User: Which surface of the YgjP-like metallopeptidase domain-containing protein from Clostridioides difficile does this minibinder cover?

Target: MKDILKKWYKSESEKIVIEKLQKLKNKSEIMNSLTPACIKVKEQNKRWGSCTSKGNIYINSKISMTRPKSIEYILVHEFSHLVHMNHSKEFYKFVGRIMPSYKEEEVWLKNNSYKLKL

Starting binder: NHANESPEAKAARWRRFLRRLARELGLPPPDGDSDDVVMALDDAMDDHPDLDSADIGGDDRIVLFRMPPQ

Computed backbone of the complex, before any changes:
Amino acid sequence: MKDILKKWYKSESEKIVIEKLQKLKNKSEIMNSLTPACIKVKEQNKRWGSCTSKGNIYINSKISMTRPKSIEYILVHEFSHLVHMNHSKEFYKFVGRIMPSYKEEEVWLKNNSYKLKL
Amino acid sequence: NHANESPEAKAARWRRFLRRLARELGLPPPDGDSDDVVMALDDAMDDHPDLDSADIGGDDRIVLFRMPPQ
């Protein structure tokens, strides 16, 4: 039973990632200019995602259980690591150029992550 | 205590950790981004609150977007 649900969440999250990336690229020239080597949707328990210096982006399959604006933030966050491989002030300034409302989503994710139990 | 750790010492510590983790999983030593090793970082993250980036071999690095503790 849990394996079927995990497979469904992975498939739904892949659809969501494609849809949100298309919208983000249409409304942000910065976002449109960022090209990862690949995007992988994987189940993760301790992180929303990660990015390697080779440009591989890992997105948590559980993002389908968050809210649309938080999903946008997670994607913008990981794509911004293609430019800034850290969590410096410069990284967050870059994120804010793409998504000025990102701080609201940081707060939401911190306050609501406990709801993502499987 | 890793608060005053140099970037080089931090990288060496995480390379040793990733090598041990690969051994425990029956995987070859890391020499770049391997999905199995990258995904296994979840197992370490509670015990290593300073793990937000690491050298993962093959001149590759990773940065983590951590979830809050549950």

Advisor: It covers the target strand W48 to T52, the flanking loops, a basic patch around K40, K42, K46 and R47, and helical residues including Y73, I74 and H77. All structures and binding effects here are computed, not measured.

User: What does changing the binder's M to R at position 45 do?

Advisor: Computed binding goes down sharply. M45, in the second helix, rests against target K46 and R47, while the mutant has no reliable pose. Another positive charge there is probably repelled.

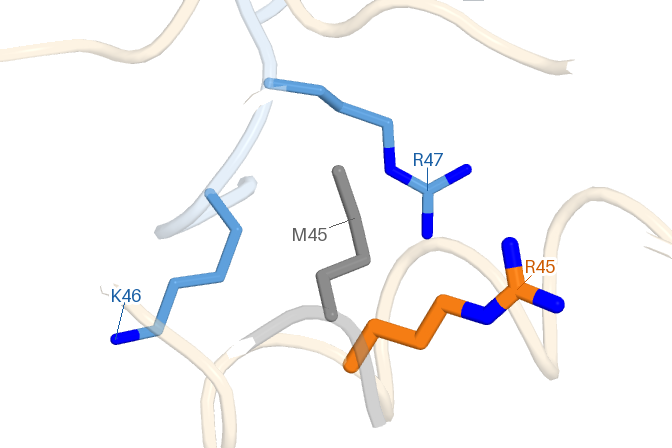
M to R at position 45, overlaid on the earlier pose beside target K46 and R47, with the old side chain gray, the new orange and the target blue. Only one of the repeated predictions is pictured each time, with dashes for its possible hydrogen bonds; only those that persist from model to model count as bonds in the text.

User: And M to W at position 67?

Advisor: That is predicted to diminish binding. Loop residue M67 pairs its backbone with target K46 and lies against K46, R47 and W48. The mutant's placement is uncertain; a rigid ring may fit less readily than a flexible chain.

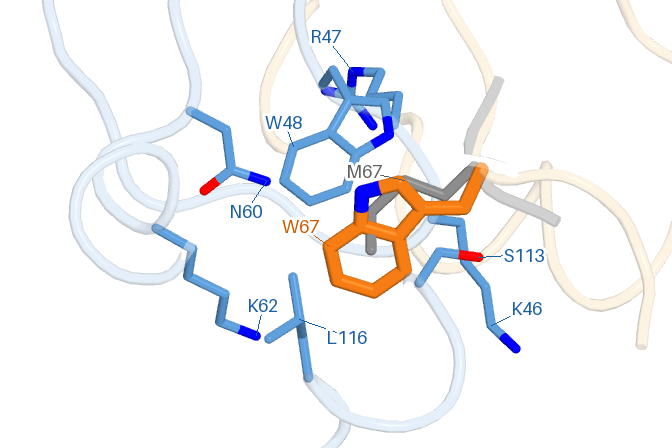
M to W at position 67, near target K46, R47 and W48.

User: What about D to Q at position 46 with F to S at position 65?

Advisor: Computed binding goes down steeply, leaving no dependable pose. The replacements remove D46's salt bridge to target K46 and the F65 ring, which nestles among target W48, Y73, I74 and H77. Either loss could be responsible.

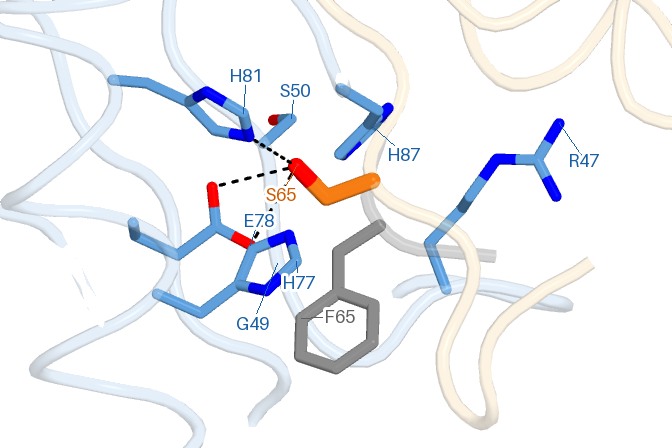
F to S at position 65, near target G49, H77 and H81.

User: D to G at position 60 with R to L at position 61?

Advisor: The pair is predicted to diminish binding. In this binder loop, D60 hydrogen-bonds to target S53 and K54, and R61's backbone binds S53. The mutant cannot be placed confidently, perhaps because the loop loosens.

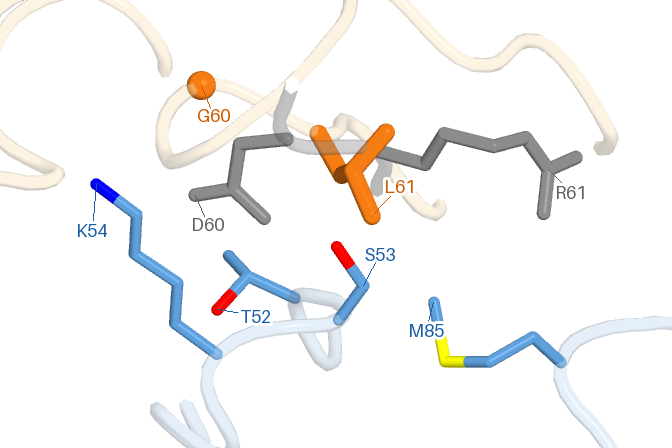
D to G at position 60 and R to L at position 61, overlaid on the earlier pose near target S53 and K54.

User: L to G at position 64 with F to N at position 65?

Advisor: Computed binding goes far down, and the pose becomes uncertain. The binder's strand gives up both L64, which touches target R47, and the F65 ring. Glycine may also weaken the strand itself.

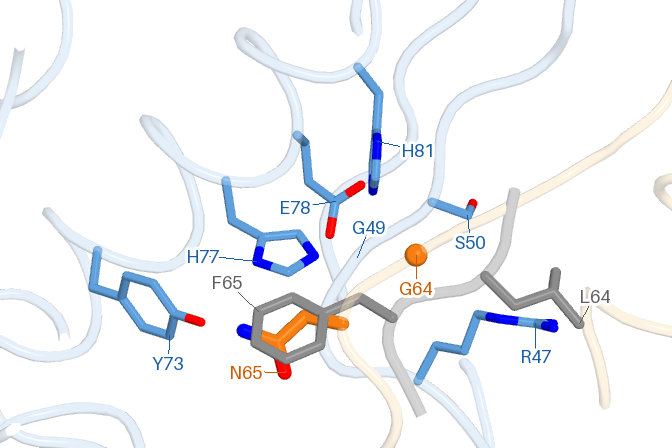
L to G at position 64 and F to N at position 65, near target R47, G49 and H77.

User: How does L to F at position 64 fare?

Advisor: It is predicted to boost binding greatly, making this mutant the current lead. F64 still lies against target R47 and adds a backbone hydrogen bond to target H87. Binder W14 now reaches target T52, although D60 loses some hydrogen bonds, so the gain may reflect a wider adjustment.

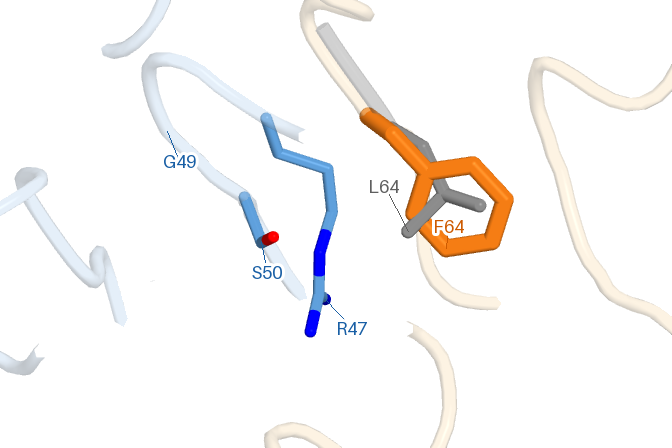
L to F at position 64, near target R47, G49 and S50.

User: Next, L to E at position 41 with D to E at position 60?

Advisor: Computed binding goes down sharply, with no trustworthy pose. L41 only grazes target R47, so a charge there might instead disturb the binder's own helix packing. The longer E60 might also miss D60's hydrogen bond to target S53.

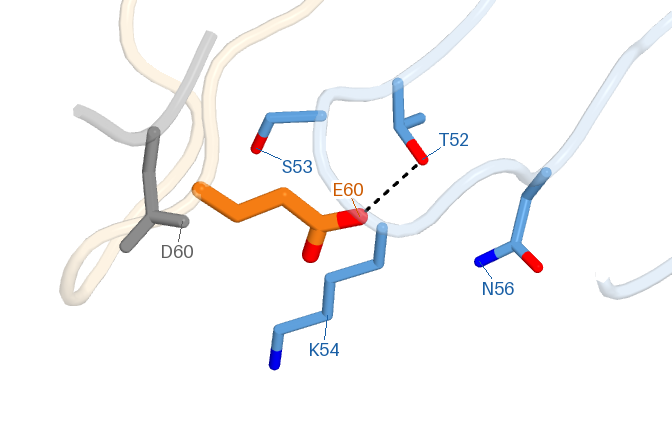
D to E at position 60, near target S53 and K54.

User: R to E at position 61 with I to V at position 62?

Advisor: Together they are predicted to diminish binding greatly. E61 keeps backbone pairing with target S53 but loses R61's contact with M85, and the shorter V62 merely brushes target T52, where I62 packs. Binder D35 also loses its salt bridges to target K40 and K42.

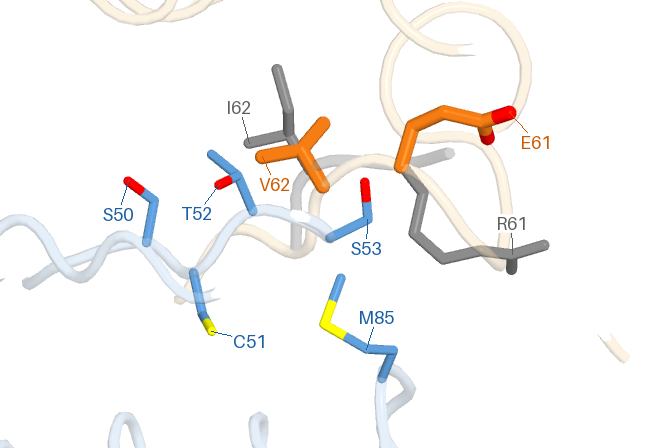
R to E at position 61 and I to V at position 62, near target T52, S53 and M85.

User: W to Y at position 14 with D to L at position 42?

Advisor: Computed binding goes up, and both replacements join the current lead. Y14, in the first helix, touches target T52 and K54 as W14 does. L42 trades D42's salt bridge with target R47 for packing against it, while binder D43 and D46 form bridges to R47. Nonpolar contact ringed by acids may suit arginine's long chain and charged tip, but neither replacement is tested alone.

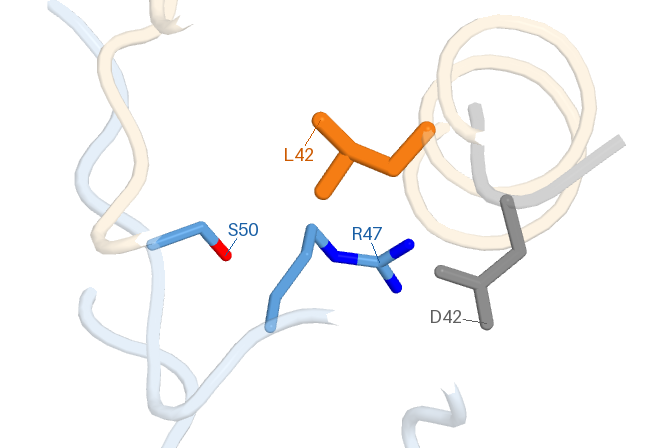
D to L at position 42, near target R47 and S50, with the old binder overlaid on the new pose.

User: D to Q at position 52 with R to M at position 61?

Advisor: This mutant is predicted to diminish binding severely. Binder loop residue D52 hydrogen-bonds to target H87, whereas Q52 makes no lasting contact. M61 keeps backbone pairing with target S53 but no longer reaches M85. Either could matter.

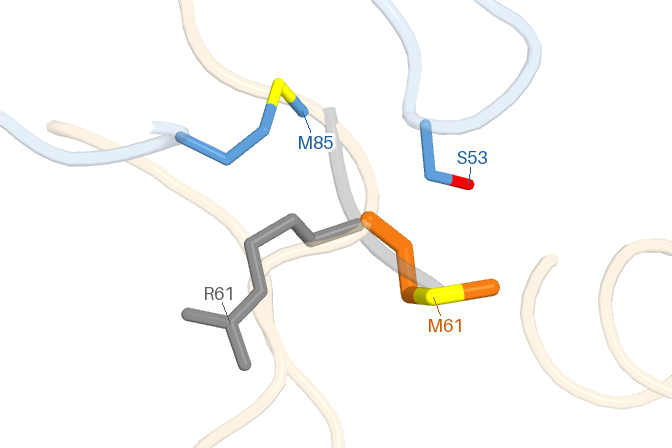
R to M at position 61, near target S53 and M85.

User: R to S at position 61 with F to V at position 65?

Advisor: Computed binding goes down a long way, although both backbones stay paired. S61 loses target M85. V65 still touches target W48 and H77 but misses Y73, I74 and L109, suggesting an underfilled pocket.

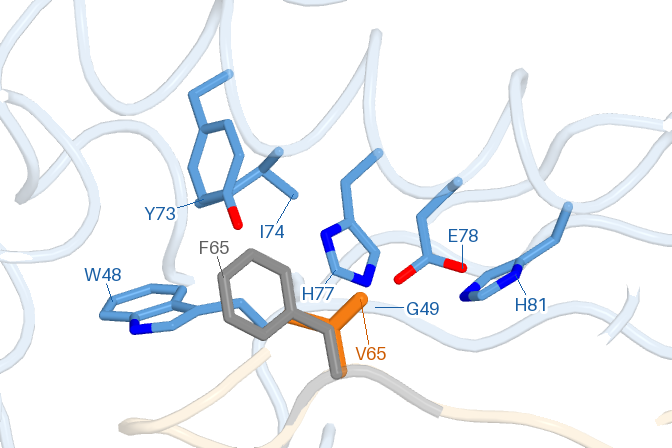
F to V at position 65, near target W48, Y73, I74 and H77.

User: What about F to L at position 64, restoring the original residue?

Advisor: Computed binding goes up, so this becomes the current lead. L64 keeps contact with target R47 but not S50, which binder L42 now touches, and binder D47 bridges to target K46. The preference at 64 has reversed now that Y14 and L42 are present. Perhaps L42 and F64 compete for room, though the contacts do not settle it.

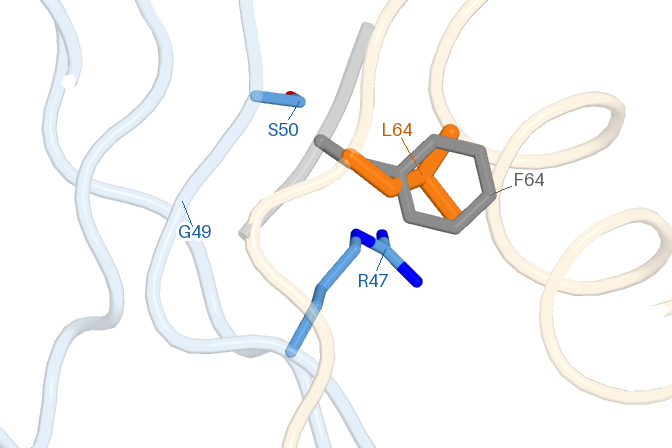
F to L at position 64, near target R47, G49 and S50.

User: D to K at position 35?

Advisor: The replacement is predicted to diminish binding drastically. D35, in the second helix, forms salt bridges with target K40 and K42 and a hydrogen bond with Y58. K35 holds no stable contact, consistent with repulsion between lysines.

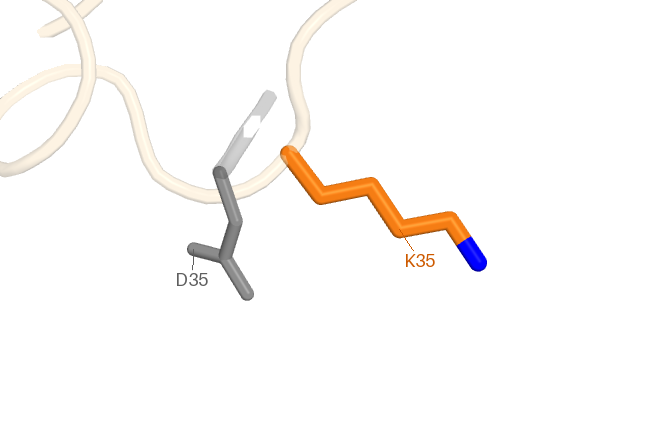
D to K at position 35, with the old binder overlaid on the new pose and no target residue near enough to draw.

User: D to E at position 33?

Advisor: Down goes computed binding, and sharply. Loop residue D33 forms a salt bridge with target K54, but E33 finds no consistent partner. With charge unchanged, length or loop geometry probably matters.

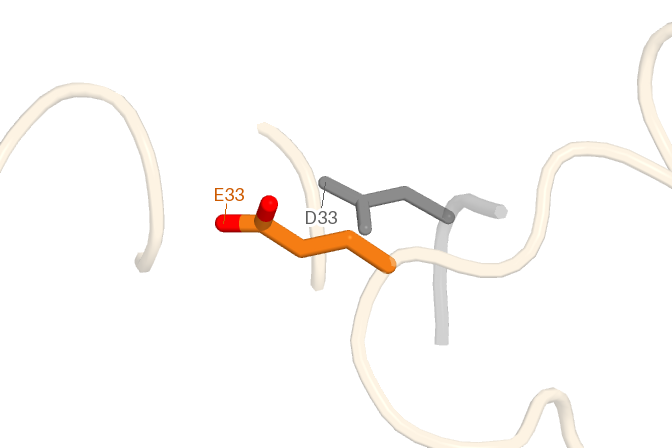
D to E at position 33, with the old binder overlaid on the new pose and no target residue near enough to draw.

User: And D to E at position 46?

Advisor: Computed binding is about unchanged, so the current lead stays. E46 retains the salt bridge to target R47 and adds a hydrogen bond to K46's backbone. This helical site seems to accept either acid.

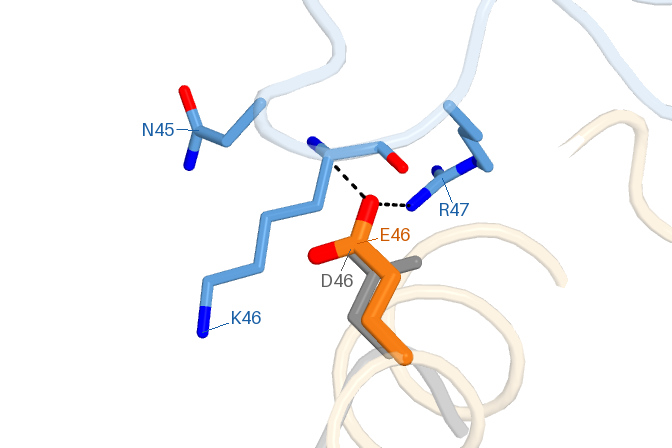
D to E at position 46, near target N45, K46 and R47.

User: D to N at position 59?

Advisor: Computed binding holds roughly level, and D59 stays. Both residues only skim target S53 from their loop, so this charge appears dispensable.

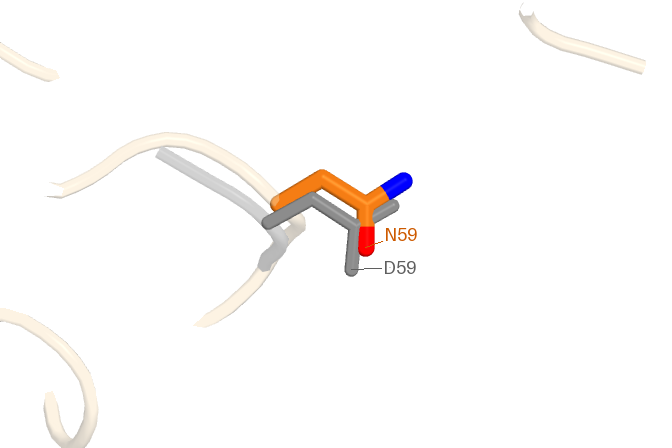
D to N at position 59, with no target residue near enough to draw.

User: Which design is best overall?

Advisor: The one carrying W to Y at position 14 and D to L at position 42, with L64 restored. Its computed binding is far above the start's, and its interface is confidently modelled.

Final binder: NHANESPEAKAARYRRFLRRLARELGLPPPDGDSDDVVMALLDAMDDHPDLDSADIGGDDRIVLFRMPPQ

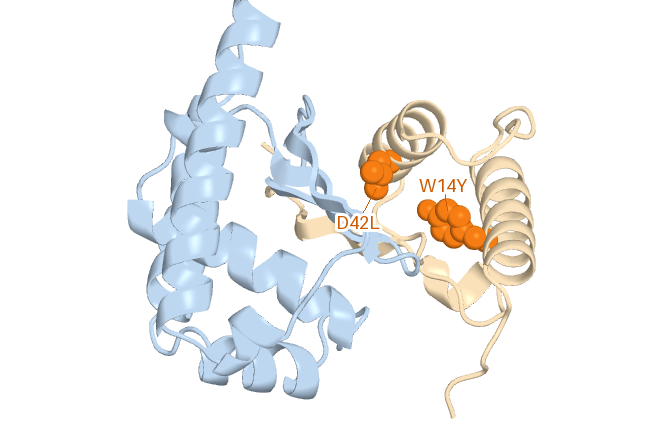
The final complex, with the target pale blue, the binder pale orange and side chains differing from the start as orange spheres.

User: What does this target want from a binder?

Advisor: The predictions favor backbone pairing from binder positions 61, 63, 65 and 67 along target K46 to S53. They favor a large aromatic at 65 and arginine at 61, though both are only changed alongside other residues, and flexible methionine over tryptophan at 67.

They also favor acids facing the target's basic residues: aspartate at 33 for K54, aspartate at 35 for K40 and K42, and either acid at 46 for R47. Nonpolar L42, M45 and L64 suit the R47 region, with Y14 by target T52 and the best size at 64 apparently depending on its surroundings. Positive charges at 35 or 45, a longer acid at 33 and small side chains at 65 are the choices to avoid.